# Mutations in a minibinder directed at acyl carrier protein

The target was acyl carrier protein from Streptomycetaceae.

Target sequence: MLAVWRTVIGSDLGPDDHFFEVGGNSLLAVRLLTAVRDAGFGSVSLRELYAHPSPAALAAGLSAPATPSAASGPAARG

Starting binder sequence: SLREVIPVIIASILDIIMPPATEKEVEAQAKKFAKKGPGFGYIYRRMARFALKYSKSATFDLLDEAVEIYMNHSDVNVILKKIDRLVDRLEAAN

A model of the two together, with the target as the first chain:
Amino acid sequence: MLAVWRTVIGSDLGPDDHFFEVGGNSLLAVRLLTAVRDAGFGSVSLRELYAHPSPAALAAGLSAPATPSAASGPAARG
Amino acid sequence: SLREVIPVIIASILDIIMPPATEKEVEAQAKKFAKKGPGFGYIYRRMARFALKYSKSATFDLLDEAVEIYMNHSDVNVILKKIDRLVDRLEAAN
């Protein structure tokens, strides 16, 4: 998961870095989902990415809602 | 390629729902997409009006299915037609 994020975003981000804090935007969100699917992680939605906006949280998000919904992500310092 | 305009359209709809856009802003953006090729201005307007009229949850349903259509088809005209039908279905359901 983390390697896919680093490839798409083009930065040396960590597993807990927030998508919008490390240079993510709406276009990169769409491109990230296609890359994650191509890497064999299965179908991941925009809804899931926006609810679980880090590599670790997205990878774990199918099993636990412990991660904040990240509703402020797109409006944050992006 | 013209197919790669589709992700840009989807991203632009995401930008509508997070800070709400006005109909004037939507119309201006639709004209920009229309310049990229046939059907893009029309499909952007369809999706944007849906985003302005319906809930954020319904708009995520639209966008997630639009991404699925984009990923599963290589012909941009097929993608545009399927998204147009998708908007019709979701409007009828809401």

All structures and outcomes reported here were predicted by a model, not measured experimentally.

## M71Y

Judged against the starting design, M71Y conferred improved predicted binding and became the incumbent. The methionine, in binder helix 4, had packed against target T34 and R37. Tyrosine preserved this packing and reached target D38 with a hydrogen bond, suggesting that a ring with a polar tip suited this charged patch.

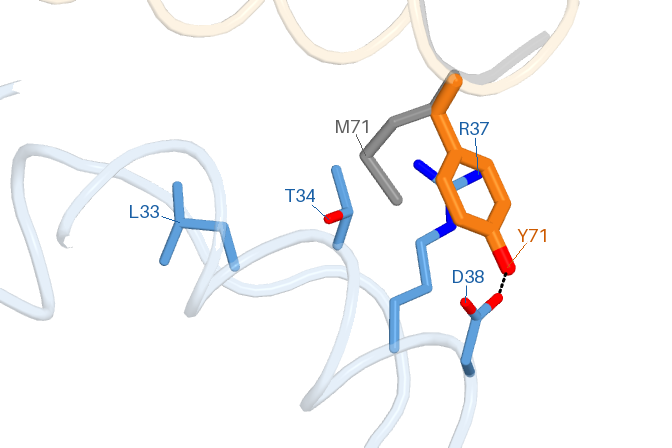
M71Y beside target L33, T34, R37 and D38, with the old side chain gray, the new one orange and target residues blue. The close-ups each come from a single predicted structure, whose polar contacts are dashed; the discussion ignores those that don't recur across predictions.

## P19R/F40L/Y42R/E91A

According to the prediction, P19R/F40L/Y42R/E91A made the binder better at holding the target, and all four mutations were carried forward. The new loop arginine only grazed target R77, the other positions made no stable contact, and binder E4 lost its salt bridge to target R31. The contacts did not explain the gain.

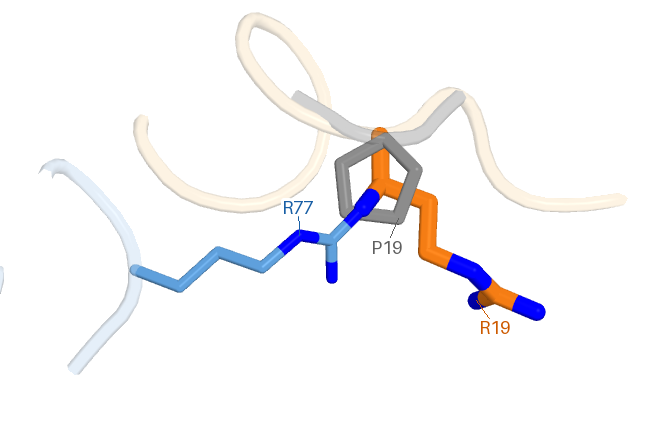
P19R near target R77, with the old binder superimposed on the new pose.

## I10V/A11V/L63F/D64L

The variant I10V/A11V/L63F/D64L showed a large loss of predicted affinity. No reliable binding geometry emerged. Binder A11 had sat against target S26 and L27, where valine may have been too bulky, while leucine could not reproduce the side-chain hydrogen bond from binder D64 to the backbone of target L46. Neither effect was isolated.

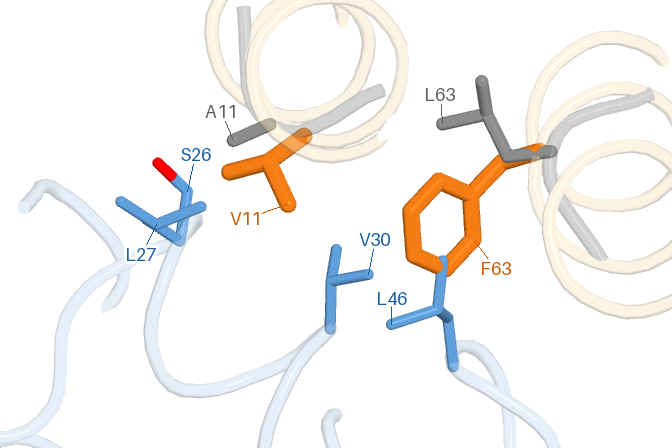
A11V and L63F superimposed on the earlier design's pose, with target S26, L27, V30 and L46.

## D15N/R19Q/F60L/N72Q

With D15N/R19Q/F60L/N72Q, binding was expected to decrease relative to the incumbent. Binder N15 kept the hydrogen bond to target S26, and positions 19 and 72 were peripheral. Replacing F60 in helix 4 with leucine preserved packing on target L46 and R47 but gave up Y50, making the missing ring a plausible cause.

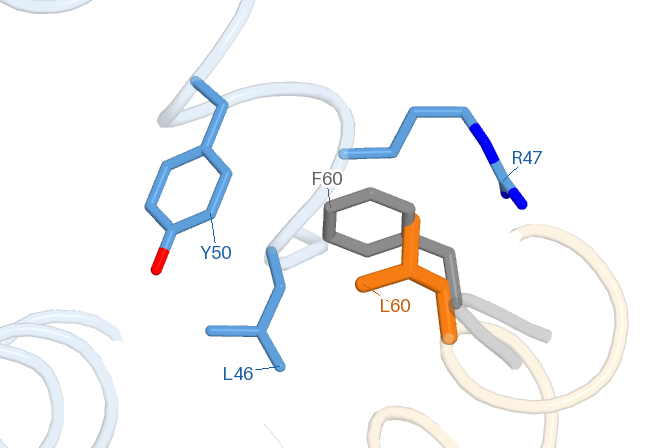
F60L beside target L46, R47 and Y50.

## I10F

Judged against the incumbent, I10F conferred diminished predicted binding. Both side chains packed on target V30 from binder helix 1, so the contacts offered no explanation, although a rigid ring may have fitted less well than an aliphatic chain.

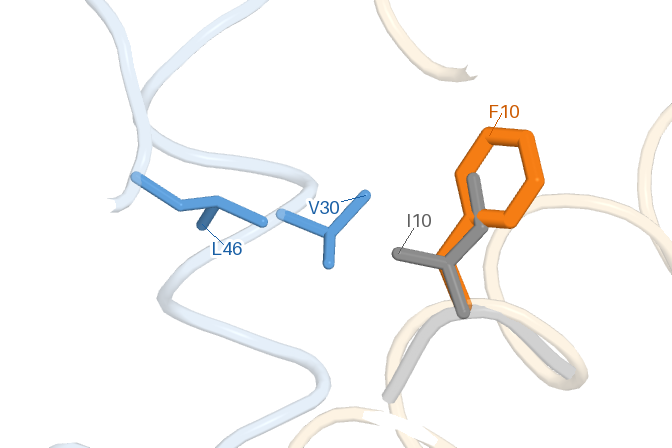
I10F beside target V30 and L46.

## R19K/R42K/F60W/Y71M

R19K/R42K/F60W/Y71M was predicted to make the binder worse at holding the target. Methionine at position 71 surrendered the hydrogen bond to target D38. Tryptophan retained the partners of F60, but binder S57 lost a hydrogen bond to target R47 and binder D64 stopped packing on target L46. Either mutation could have contributed.

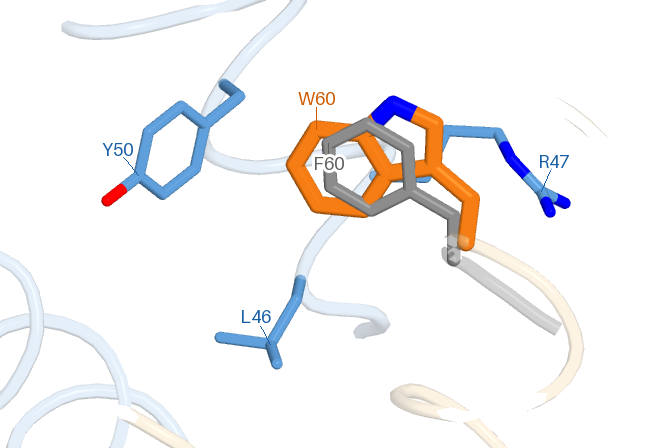
F60W beside target L46, R47 and Y50.

## A11E/L14N/F60I/Y70F

The variant A11E/L14N/F60I/Y70F produced a large drop in predicted affinity. It could not be placed confidently on the target. Binder L14 and F60 had jointly covered target L46 and Y50, and a polar asparagine and smaller isoleucine probably served that surface poorly. Glutamate also introduced bulk and charge at the close-fitting position 11.

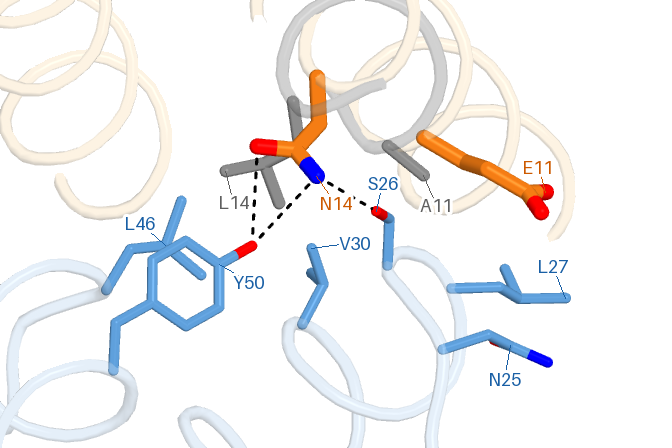
L14N and A11E with target N25, S26, L27, V30, L46 and Y50.

## E68D

With E68D, binding was expected to stay about level with the incumbent, which was retained. The shorter acid in binder helix 4 still formed a salt bridge with target R37, suggesting that the flexible arginine could accommodate either length.

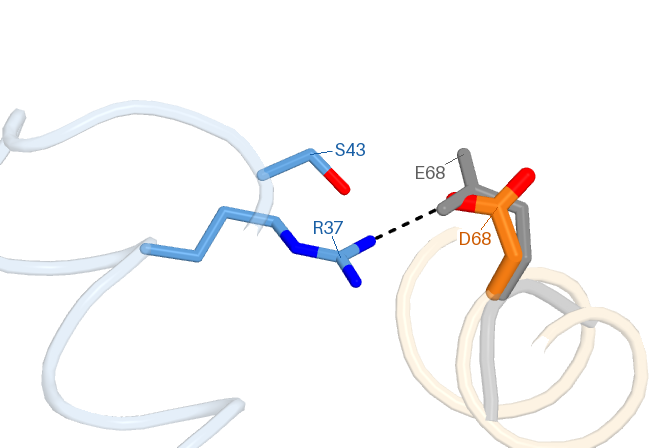
E68D beside target R37 and S43.

## D61S/V67K

Relative to the incumbent, D61S/V67K conferred weaker predicted binding. Serine reduced the salt bridge with target R47 to a hydrogen bond. Lysine packed on target L46 and bonded to the backbone of target V44, but binder Y70 lost contact with target T34. Removing an acid and adding a base may have been unfavorable near the target's arginines.

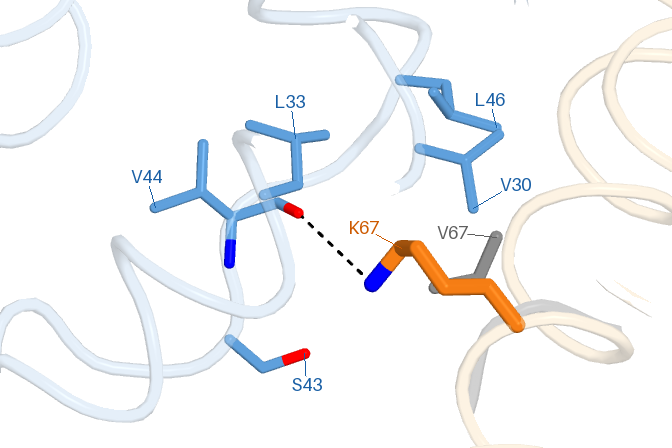
V67K with target V30, L33, S43, V44 and L46.

## P7E/D61E/E68D/Y71H

According to the prediction, P7E/D61E/E68D/Y71H left the binder worse at holding the target. Binder E7 gained a salt bridge to target R31, but positions 61 and 68 lost theirs to target R47 and R37. Histidine hydrogen-bonded to target T34 and no longer reached D38. These losses apparently outweighed the new contacts.

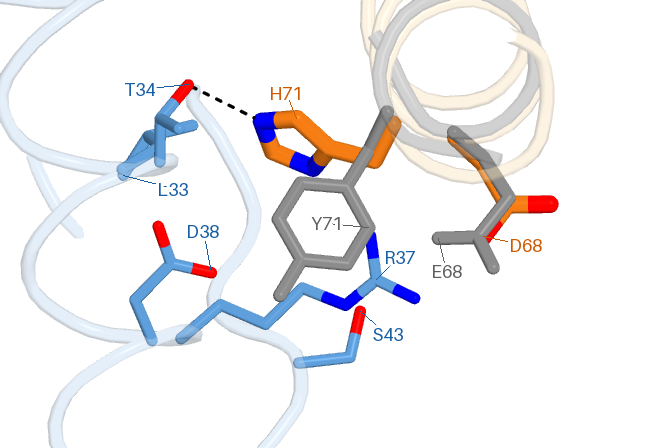
Y71H and E68D with target L33, T34, R37, D38 and S43.

## M18A/R19M/E65Q/Y71M

The variant M18A/R19M/E65Q/Y71M showed a loss of predicted affinity. Shortening M18 in binder helix 1 removed its packing on target Y50, and methionine at position 71 again missed target D38. The salt bridge between binder E68 and target R37 also disappeared, leaving several possible causes.

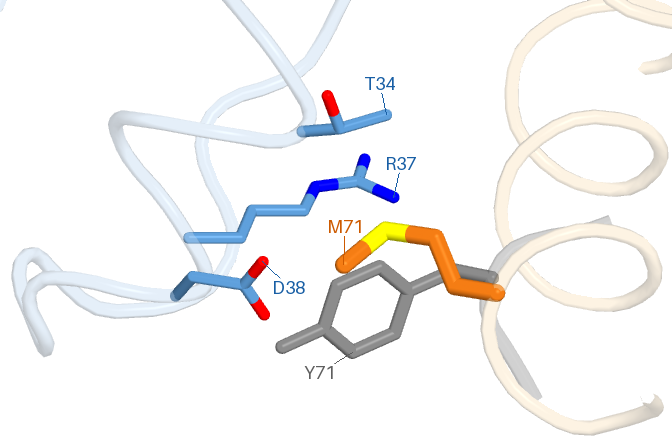
Y71M beside target T34, R37 and D38.

## I17M/E68D

With I17M/E68D, binding was expected to increase, and this variant became the incumbent. Binder D68 maintained the salt bridge to target R37. Since E68D alone had been neutral, the gain pointed to I17M or to the pairing. Neither residue at position 17 contacted the target steadily, so the mechanism remained unclear.

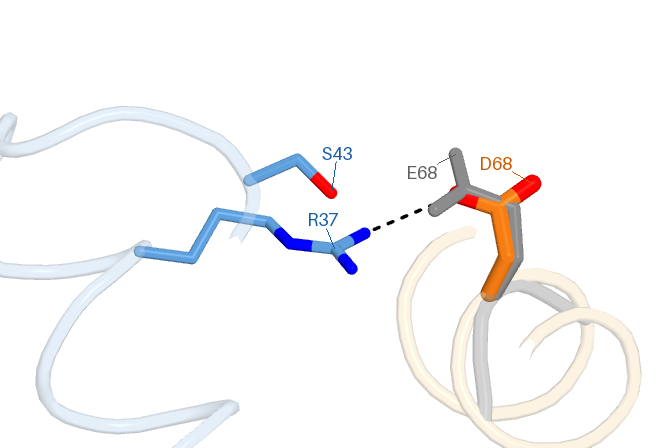
E68D beside target R37 and S43.

## S57D

Judged against the incumbent, S57D conferred essentially no change in predicted binding and was not kept. This helix 4 position retained its backbone hydrogen bond to target R47, while its side-chain hydrogen bond became a salt bridge. Binder D61 already paired with that arginine, so another acid may have added little.

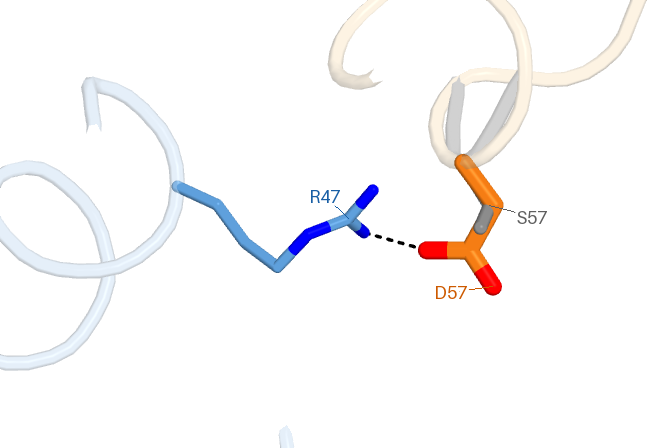
S57D beside target R47, with the old binder superimposed on the new pose.

## A11T/L14I/D15T/V67T

A11T/L14I/D15T/V67T was predicted to make the binder far worse at holding the target. No dependable pose was obtained. Binder A11, L14 and D15 had all met target S26, and each became β-branched. Such residues are bulky near the backbone and tend to be poorer helix formers, which may have distorted this face of helix 1.

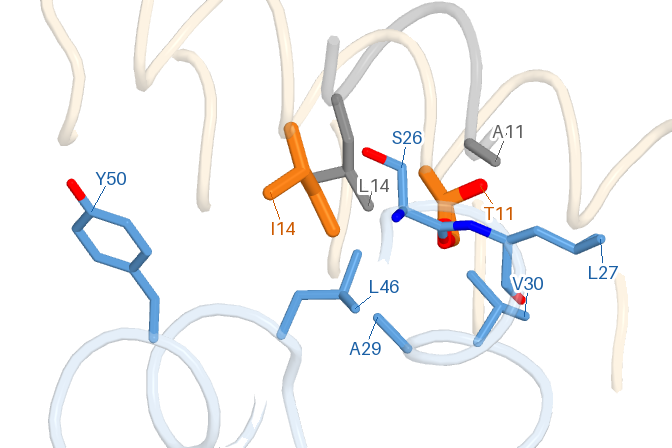
A11T and L14I with target S26, L27, A29, V30, L46 and Y50.

## Y54F

The variant Y54F gave a predicted affinity comparable to that of the incumbent and was not adopted. This binder loop position had no persistent target contact with either ring, so its hydroxyl appeared dispensable.

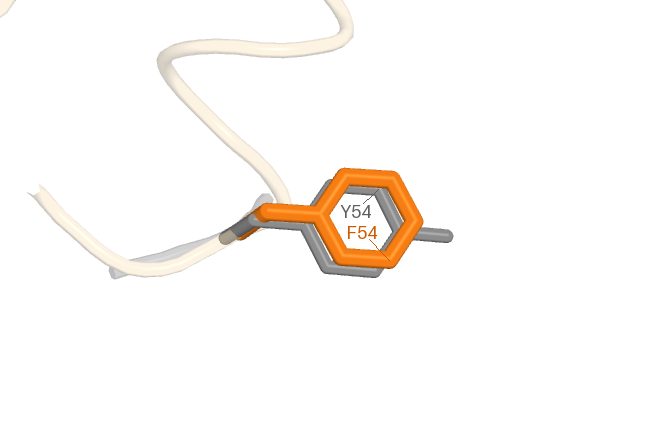
Y54F, with no target residue near enough to be drawn.

## V8K/T22S/F60W/Y71M

With V8K/T22S/F60W/Y71M, binding was expected to fall below that of the incumbent. Binder K8 packed on target L27, which valine had only brushed, but position 71 lost target D38. As in the earlier variant combining F60W and Y71M, binder S57 lost a hydrogen bond to target R47 and binder D64 its packing on target L46, possibly because tryptophan crowded the site.

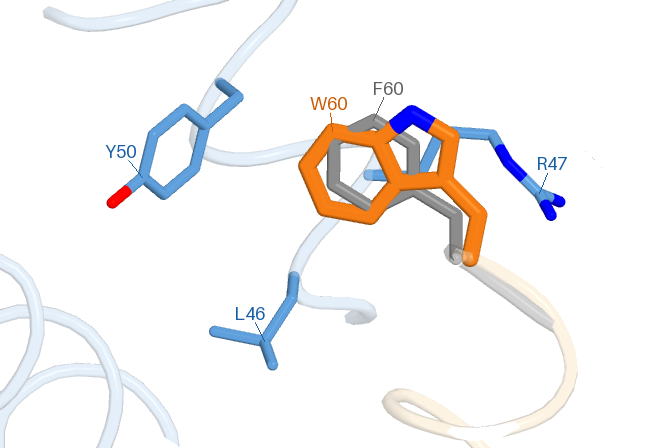
F60W beside target L46, R47 and Y50.

## V8K/I10L/V67F/S74D

Judged against the incumbent, V8K/I10L/V67F/S74D conferred improved predicted binding and replaced it. V67 in binder helix 4 had only skimmed the target, whereas phenylalanine packed on target V30, L33, T34 and R37, plausibly filling an underused space. Binder K8 lay against target L27, L10 kept target V30, and D74 made no stable contact.

Binder D64 gained a salt bridge to target R47. The S57 and D64 contacts lost in the F60W variants were lost here too, so they were apparently not essential. No single mutation could be credited.

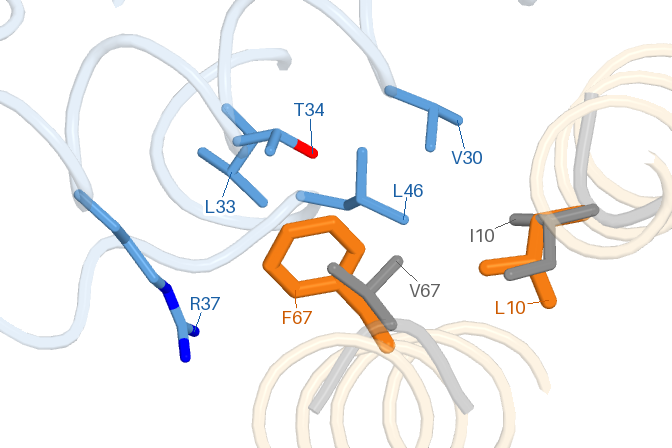
V67F and I10L with target V30, L33, T34, R37 and L46.

## M18E/D64E/F67Y/Y71T

According to the prediction, M18E/D64E/F67Y/Y71T made the binder much worse at holding the target. The complex had no trustworthy pose. Glutamate replaced the methionine packed on target Y50, and a longer acid at binder position 64 may have misaligned the bonds to the target's L46 and R47 backbone. Binder Y67 brought a hydroxyl to a partly nonpolar patch, while T71 was probably too short for target D38.

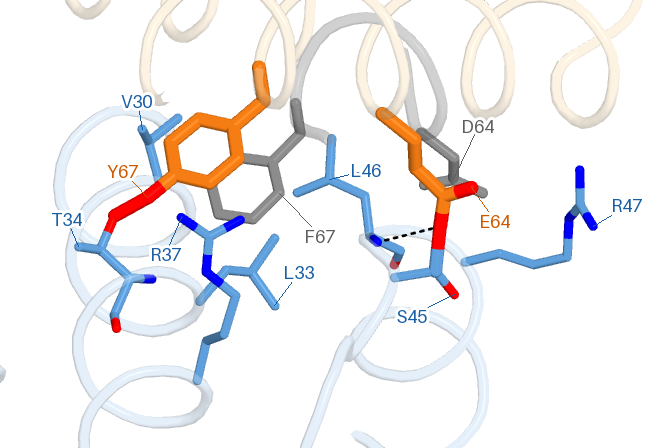
F67Y and D64E with target V30, L33, T34, R37, S45, L46 and R47.

## The resulting design and the target's preferences

The best design was the V8K/I10L/V67F/S74D variant, which inherited M71Y, P19R/F40L/Y42R/E91A and I17M/E68D. Its predicted binding far exceeded that of the starting design, and its interface was modelled with confidence.

Final binder sequence: SLREVIPKILASILDIMMRPATEKEVEAQAKKFAKKGPGLGRIYRRMARFALKYSKSATFDLLDEAFDIYYNHDDVNVILKKIDRLVDRLAAAN

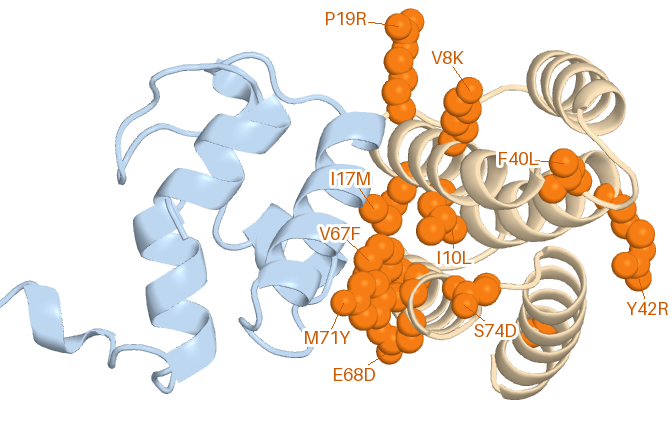
The final complex, with the target pale blue, the binder pale orange and side chains that differ from the start as orange spheres.

The predictions favored an interface carried by binder helices 1 and 4, although most positions were tested only in combination. Helix 1 was best served by an aliphatic residue at position 10 against target V30, a small A11 against target S26 and L27, and D15 hydrogen-bonded to target S26. Binder L14, M18 and F60 supplied nonpolar cover for target L46 and Y50. In helix 4, the favored design placed F67 across target V30, L33, T34 and R37, and Y71 within hydrogen-bonding reach of target D38. Aspartates at 61 and 64 met target R47, and either acid at 68 could pair with target R37.

The predictions argued against phenylalanine at binder position 10 and against variants that enlarged A11, made L14 polar or β-branched, or replaced M18, F60, D61, D64 or Y71.